The starting design is a 125-residue nanobody set against a DUF551 domain-containing protein from Paenibacillus. Every structure here is a prediction, and every effect on binding is computed from those structures rather than measured.

Target sequence: MIEWRKYDPTDRSIPSHVDHIVTNGRNTLIAQHASIPGKGKYGWRINNALIPWVTHWSPINKPGEEEA

Starting nanobody: QVQLVESGGGSVQAGGSLRLSCAASGRLSSNYLMAWFRQAPGKERENVAVINWNGDRTYYAESVKGRFTISRDNAKNTVYLQMNSLKPEDTAVYYCAAIGFYYSGGYYARQSTYWGQGTQVTVSS

Predicted starting complex, target first:
């Protein structure tokens, strides 16, 4: 079960450089929240390439690791 | 085990059109999204368009919406980006990507991401 959280670009509590499930309601990917050195702006990325359309994100739950 | 080869880049005057192609070698599963990214000089690579396997779900970056169209031909294993009303700001290296994500019944796994080598698009004013 995916527990979606609304993406707030100012939210500094989002774990950086950790895989998360991200979506815009139409497309879903695994990406990391990170900044590019020298830019200072955080965003969702795949191999450092920016995914500018993320509206919601969720932690990745492994099979059988978490219940409820 | 999948190779992506872009073609169709080149130079064009502002207002012109180009059509990029991305031919995939090998077999992609139906859970792969195909995407176009671009990287302008001094900027980070960013996604400009996405299409799912069935072709019925697309996304466009706001800067290209209404001007670019992503499409695919599964019989030819090829993805296209039709670029109309080109602007100098569209000048970049364009990359095709295949992005895999599997999620079913509460289980998920990242699959490999494949990238092409890129094709240059230059739009002069």
């Amino acid at each position: 079960m995916i527990e979606w959280r609304k993406y707030d670009p100012t939210d500094r509590s989002i774990p950086s450089h950790v895989d998360h499930i991200v979506t815009n309601g139409r497309n879903t990917l695994i990406a990391q929240h990170a900044s590019i050195p020298g830019k200072g702006k955080y965003g969702w990325r795949i191999n450092n390439a920016l995914i500018p359309w993320v509206t919601h994100w969720s932690p990745i739950n492994k099979p059988g690791e978490e219940e409820a | 085990q999948v190779q992506l080869v872009e073609s169709g880049g080149g130079s064009v005057q502002a207002g012109g059109s180009l059509r990029l192609s991305c031919a995939a070698s090998g077999r992609l599963s139906s859970n792969y999204l195909m995407a176009w990214f671009r990287q302008a000089p001094g900027k980070e690579r960013e996604n400009v368009a996405v299409i799912n396997w069935n072709g019925d779900r697309t996304y466009y970056a706001e800067s290209v919406k209404g001007r670019f169209t992503i499409s695919r031909d599964n019989a030819k294993n090829t993805v296209y980006l039709q670029m109309n009303s080109l602007k100098p700001e569209d000048t970049a290296v364009y990359y095709c990507a295949a992005i895999g994500f599997y999620y079913s019944g509460g289980y998920y796994a990242r699959q490999s991401t494949y990238w092409g080598q890129g094709t240059q698009v230059t739009v002069s004013s």

Numbering runs sequentially along each chain, not by an antibody scheme. The nanobody uses its framework as well as its loops. Framework Phe37 rests on target Ala49 and Ile51, Glu44 forms a salt bridge with target Arg45, and binder Arg45 and Asn47 make backbone hydrogen bonds to target Leu50. In CDR2, Tyr59 lies against target Trp53. In CDR3, Ile99 and Phe101 cover the target strand from Thr28 to Ile30, while Tyr107 reaches target Pro63.

## Mutant 1

Does combining Tyr103Asn, Gly106Glu and Tyr108Phe hold the target more firmly than the starting design, our reference? No, predicted binding is less firm. These CDR3 positions originally only graze target Met1, Asn61 and Ile60, so their contacts do not explain why the mutant has no reliable pose.

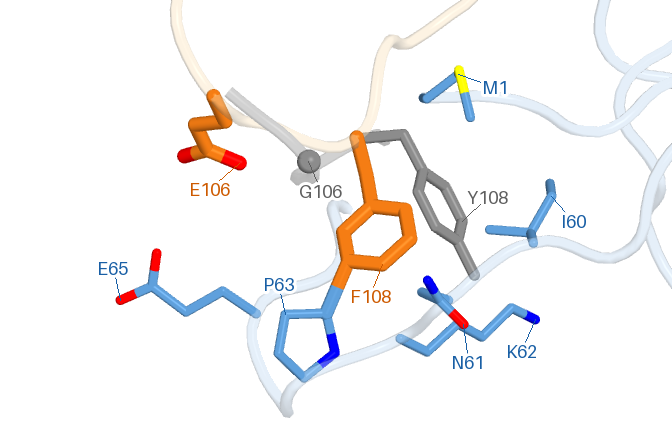
Tyr108Phe and Gly106Glu near target Ile60 and Asn61, with old side chains gray, new ones orange and target residues blue. Each close-up shows one of several predicted models, with close polar atoms joined by dashes; only those that persist from model to model count as bonds in the text.

## Mutant 2

Can Arg57Gly, Ile99Tyr and Arg110Lys be regarded as beneficial? No, they are predicted to be detrimental. In the reference, Ile99 sits against target Leu29 and Ile46, and Arg110 pairs with target Asp19. The mutant cannot be placed confidently; tyrosine may be too bulky for that hydrophobic patch.

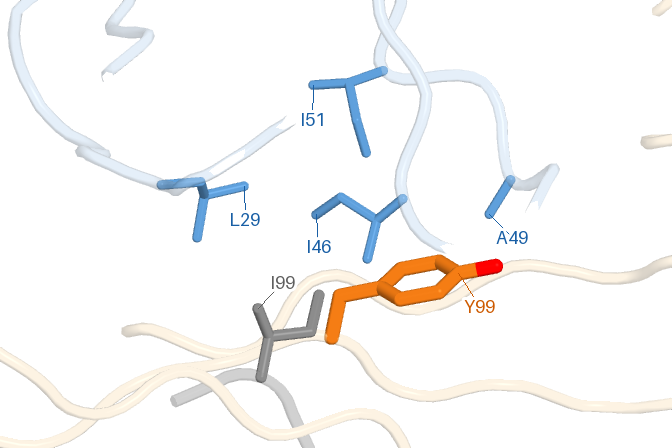
Ile99Tyr beside target Leu29 and Ile46.

## Mutant 3

Do Asp56Gly, Thr58Ile and Tyr59Ile make a weaker binder? Not weaker, just about equivalent in the prediction. Binder position 58 loses its backbone hydrogen bond to target Arg26, while Ile59 keeps target Trp53 and adds Asn27. An aromatic ring at 59 seems dispensable.

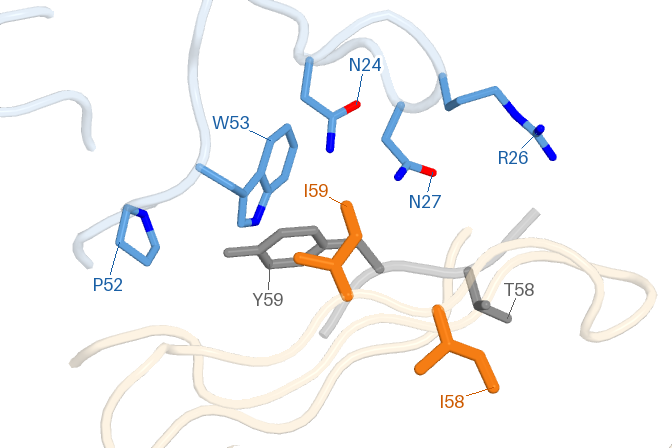
Tyr59Ile and Thr58Ile near target Arg26, Asn27 and Trp53.

## Mutant 4

Which binds more tightly, the mutant with Phe101Leu and Tyr108Trp or the reference? Neither; their computed binding looks equivalent. Leu101 retains target Thr28 and Ile30 and adds Leu29, and Trp108 reaches target Ile2 and Ile21. The extra packing brings no clear benefit, and the reference stays.

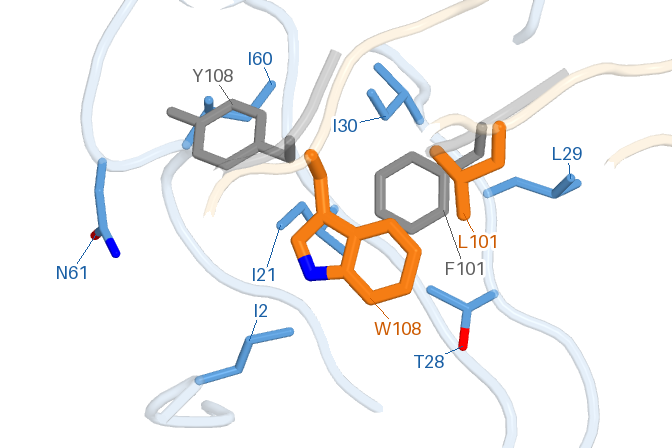
Tyr108Trp and Phe101Leu with target Ile2, Ile21 and Thr28 to Ile30.

## Mutant 5

Is the interaction likely to be reinforced by Thr58Val, Tyr107Trp and Thr113Asn? Yes, the predicted gain is large, and this becomes the reference. Asn113 hydrogen-bonds to target Asn47, which threonine only brushed, and Trp107 covers target Asn61 as well as Pro63. Val58 gives up the backbone bond to target Arg26.

Elsewhere, binder Phe37, Tyr103 and Ala109 gain packing on target Ile46, Ile21 and Ile60, respectively, while Leu33 loosens from target Leu29 and Arg110 from target Asp19 and Ile30. No single mutation can take the credit.

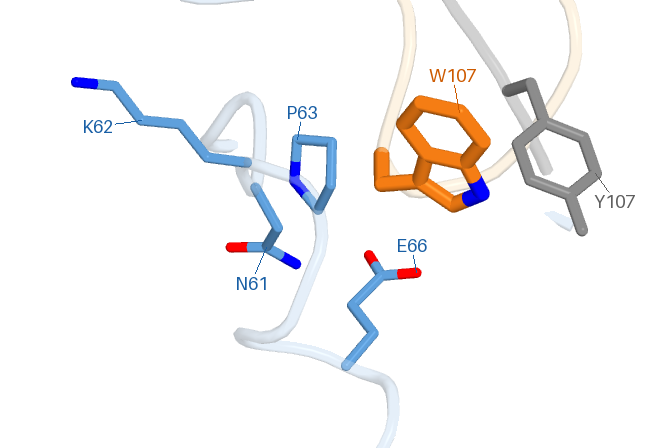
Tyr107Trp near target Asn61 and Pro63, with the old binder laid onto the new pose.

## Mutant 6

How do Leu33Glu, Asp56Trp and Tyr103Trp change binding? They sharply erode predicted binding, leaving no dependable pose. Leu33 in CDR1 borders target Leu29, where a charge may be unwelcome. Tryptophan might also fit poorly where Tyr103 meets target Ile2 and Ile21.

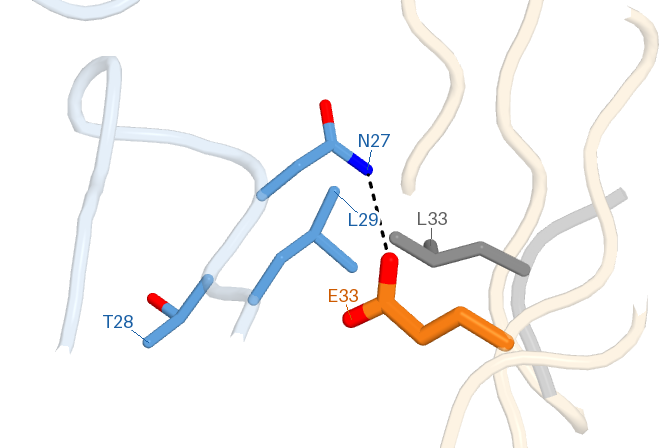
Leu33Glu beside target Asn27, Thr28 and Leu29.

## Mutant 7

Do Asp56Trp, Trp107Ser and Gln111Asp leave the target more firmly bound? No, less firmly, as modelled. Trp56 makes no lasting contact, Ser107 loses the packing on target Asn61 and Pro63, and Asp111 loses glutamine's packing and hydrogen bond at target Ile30. Aspartate is shorter and its side chain lacks a hydrogen-bond donor, which may matter here.

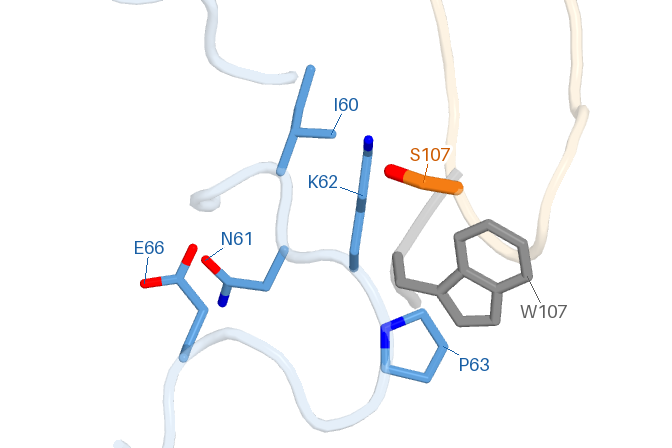
Trp107Ser near target Ile60, Asn61 and Pro63.

## Mutant 8

Are Arg57Gly, Tyr108Gln and Gln111Ile beneficial for engaging the target? No, they are computed to be highly detrimental, and the pose becomes uncertain. In the reference, Arg57 leans on target Arg26 and Gln111 bonds to the backbone of target Ile30. Glycine cannot supply that packing, nor isoleucine that side-chain bond.

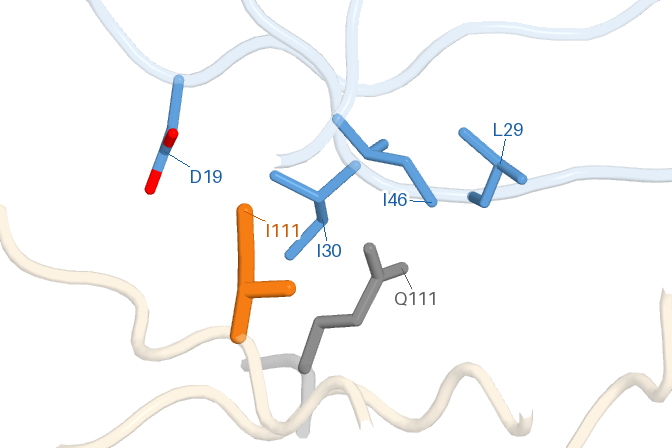
Gln111Ile near target Ile30, with the mutant laid onto the earlier design's pose.

## Mutant 9

Would Arg57Tyr and Tyr59Trp weaken the binder? Yes, it is predicted to be far weaker, with no trustworthy placement. These CDR2 positions normally meet target Arg26, Asn27 and Trp53. Two large rings may crowd this mostly polar patch.

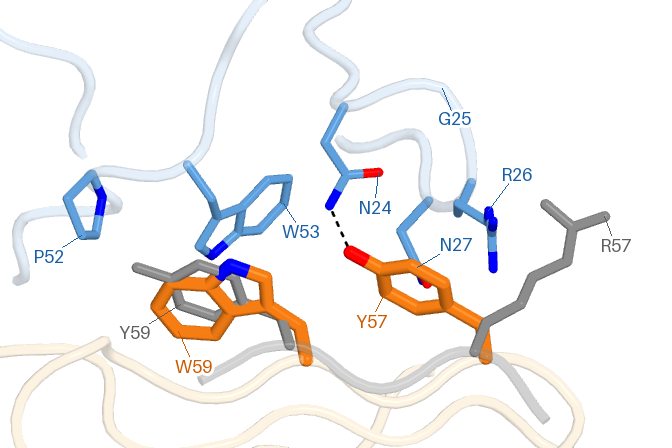
Arg57Tyr and Tyr59Trp near target Arg26, Asn27 and Trp53.

## Mutant 10

Which holds the target more tightly, the reference or the mutant with Val58Thr, Ile99Phe and Asn113Thr? The reference, by a wide predicted margin. Contacts at binder position 58 hardly change, but Thr113 loses the hydrogen bond to target Asn47. Phe99 still meets target Leu29 and Ile46, yet binder Phe37 and Trp115 both come off that isoleucine. The lost bond, the larger ring or both could be responsible.

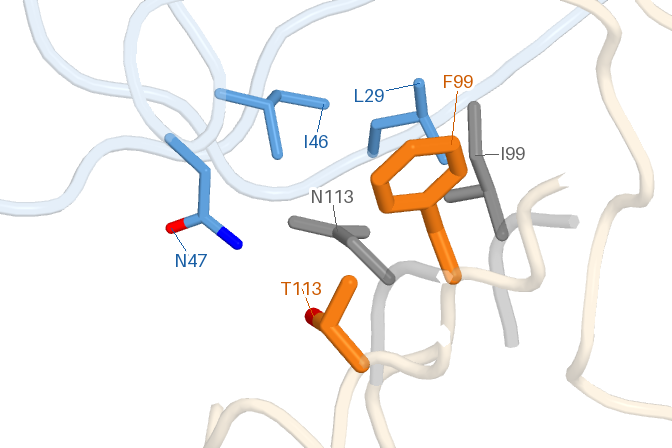
Ile99Phe and Asn113Thr with target Leu29, Ile46 and Asn47.

## Mutant 11

Are Tyr59Phe, Tyr103Phe and Gly106Phe likely to reinforce the interaction? No, it is expected to be badly undermined, and no convincing pose emerges. The tyrosines, one on target Trp53 and one on Ile2 and Ile21, lose only their hydroxyls. Replacing flexible Gly106 beside target Asn61 is chemically more drastic, but the effects cannot be separated.

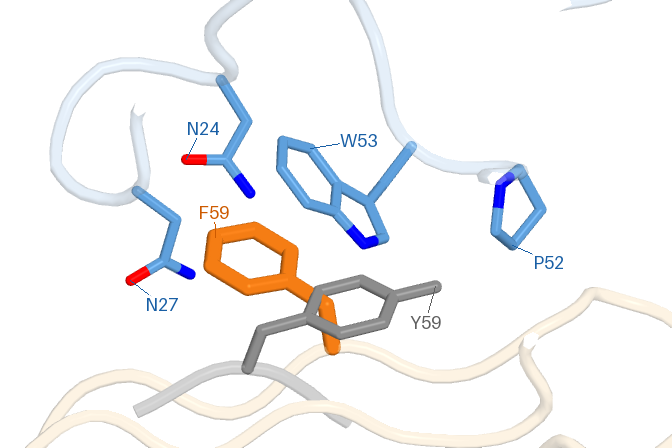
Tyr59Phe beside target Asn24, Asn27 and Trp53.

## Mutant 12

Is the target held more firmly with Tyr59Thr and Trp107Tyr? Yes, more firmly in the prediction, and both mutations enter the reference. Thr59 keeps contact with target Trp53 and adds hydrogen bonds to Asn24 and Asn27, suggesting that a short polar side chain suits this loop. Tyr107 retains target Asn61 but not Pro63.

Binder Leu33, Val50 and Tyr108 gain packing on target Leu29, Trp53 and Ile2, respectively, while Phe37 leaves target Ile46 and Tyr103 leaves target Ile2 and Ile21.

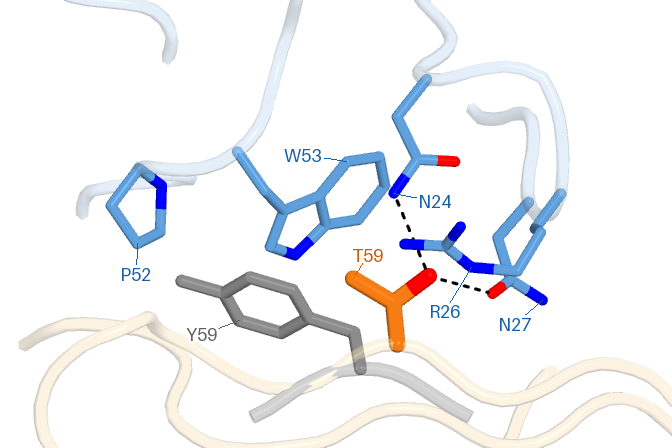
Tyr59Thr among target Asn24, Asn27 and Trp53.

## Mutant 13

Can Phe101Val and Gly105Arg be considered beneficial? No, their predicted effect is inconsequential, and neither is kept. Val101 lets go of target Thr28 but still covers Leu29 and Ile30, so a smaller hydrophobic residue seems sufficient. Arg105, like the glycine, makes no stable contact.

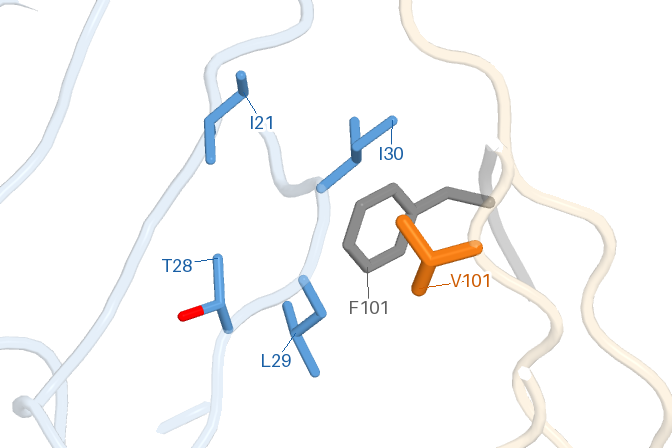
Phe101Val beside target Thr28, Leu29 and Ile30.

## Mutant 14

Is the binder weaker with Leu33Phe, Val50Ala and Gly106Asp? Yes, much weaker by computation, and its position is unresolved. Phenylalanine may crowd target Leu29, alanine may lose valine's reach to target Asn27 and Trp53, and aspartate puts a charge near target Asn61. Any of these could contribute.

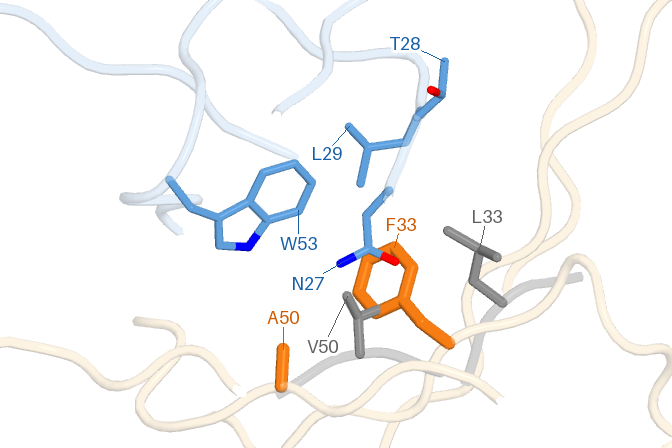
Leu33Phe and Val50Ala near target Asn27, Leu29 and Trp53.

## Mutant 15

Between the mutant with Asn52Leu and Tyr107Asn and the reference, which binds more tightly? The reference is predicted to, by far. Leu52 gains packing on target Asn27, but binder Thr59 loses its backbone bond to that residue, and Asn107 drops away from target Asn61. The new packing apparently cannot offset these losses.

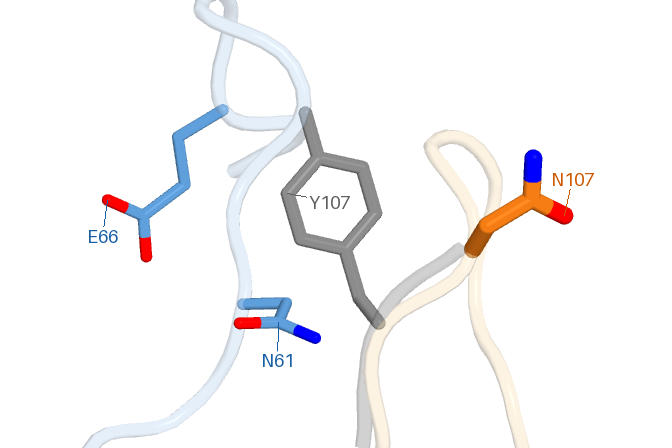
Tyr107Asn near target Asn61 and Glu66.

## Mutant 16

What do Gly105Phe, Tyr107Ser and Tyr108His do to binding? They boost predicted binding, and this mutant becomes the reference. Ser107 stays against target Asn61 and adds a backbone-to-backbone hydrogen bond with it. His108 gives up target Ile2 and Ile21, which binder Tyr103 takes over, and Phe105 has no steady partner.

Binder Phe37 regains target Ile46, although Thr59 loses its backbone bond to target Asn27 and Arg110 its salt bridge to target Asp19. The benefit may come from CDR3 settling differently as a whole.

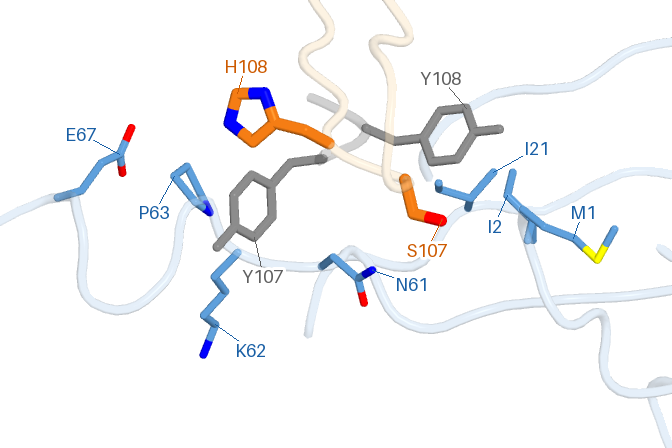
Tyr107Ser and Tyr108His near target Ile2, Ile21 and Asn61, with the old binder laid onto the new pose.

## Mutant 17

Do Thr59His and Gln111Phe give a firmer hold on the target? No, the modelled hold is far less firm, without a credible pose. Rings replace two hydrogen-bonding side chains, probably disrupting the links from Thr59 to target Asn24 and Asn27 and from Gln111 to target Ile30.

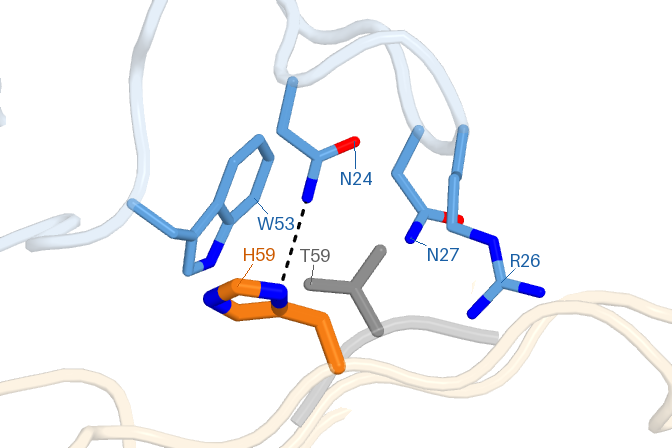
Thr59His beside target Asn24, Asn27 and Trp53.

## Mutant 18

Does engagement benefit from Val50Gln and Ser107Thr? No, the pair is predicted to be detrimental. Gln50 adds hydrogen bonds to target Asn27 and Trp53, but Thr107 loses the backbone bond to target Asn61, and Leu33 slips off target Leu29. Threonine's branching may disfavor the backbone shape that serine allows.

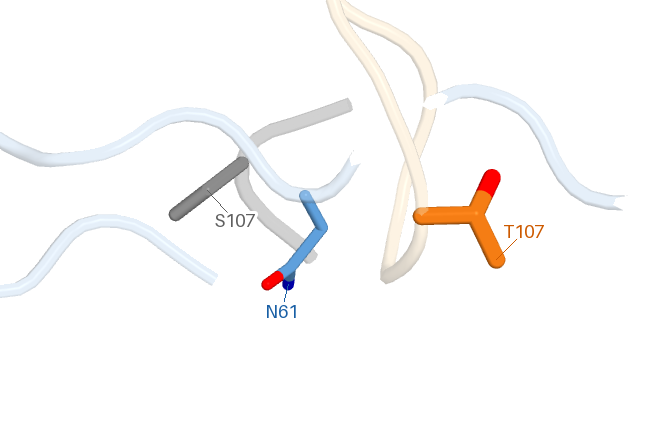
Ser107Thr beside target Asn61, with the old binder laid onto the new pose.

## Mutant 19

Do Thr59Lys, Tyr103Ile and Gln111Val make this a weaker binder? Yes, far weaker in the prediction, with no well-defined complex. Lysine is probably too long to copy threonine's bonds to target Asn24 and Asn27. Valine's side chain cannot bond to target Ile30, and Ile103 may fall short of target Ile2 and Ile21.

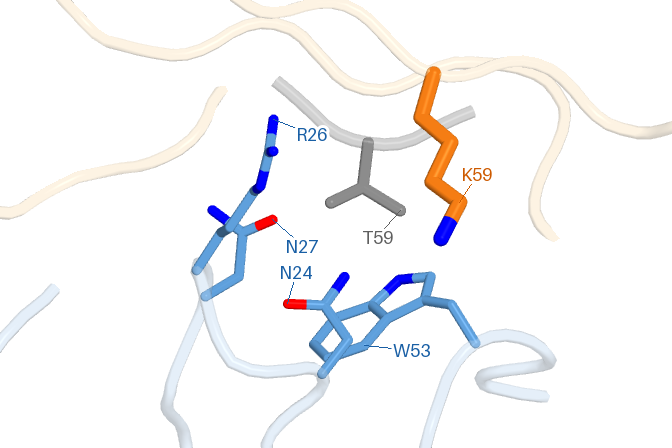
Thr59Lys near target Asn24, Asn27 and Trp53.

## What the target wants

Mutant 16 is the best design overall, with far better predicted binding than the start. It carries Thr58Val, Tyr59Thr, Gly105Phe, Tyr107Ser, Tyr108His and Thr113Asn, and its interface is modelled with confidence.

Final nanobody: QVQLVESGGGSVQAGGSLRLSCAASGRLSSNYLMAWFRQAPGKERENVAVINWNGDRVTYAESVKGRFTISRDNAKNTVYLQMNSLKPEDTAVYYCAAIGFYYSFGSHARQSNYWGQGTQVTVSS

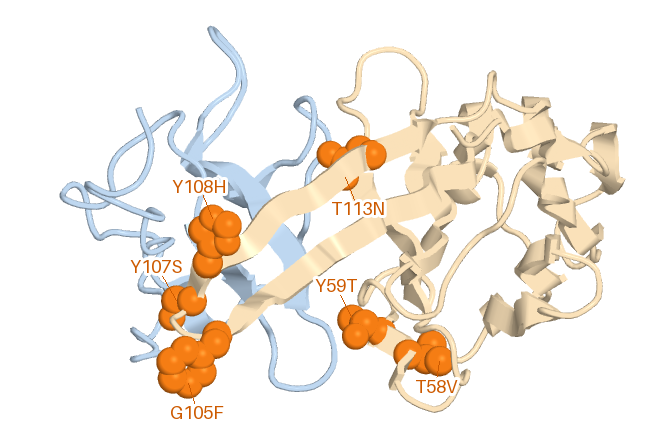
The whole final complex, with the target pale blue, the binder pale orange and side chains that differ from the start as orange spheres.

Because the mutations come in groups, preferences at single positions are inferences. The predictions favor a hydrophobic center, with binder Leu33, Phe37, Ile99, Phe101 and Trp115 covering target Leu29, Ile30, Ile46, Ala49 and Ile51, and Tyr103 on target Ile2 and Ile21. Position 101 tolerates leucine or valine. The framework bonds to target Arg45 and Leu50 persist, though no mutation tests them.

Around this center, the predictions favor neutral hydrogen-bonding residues: Thr59 for target Asn24 and Asn27, Gln111 for the backbone of target Ile30, Asn113 for target Asn47, and Gly106 and Ser107 for backbone bonds to target Asn61. They also favor keeping Arg57 against target Arg26 and Val50 against target Trp53.

Changes to avoid, because they appear only in mutants with weaker predicted binding, include aromatic rings at binder positions 33 and 99, a charge at 33 or 59, and the tested replacements of Arg57, Tyr103, Gly106 and Gln111.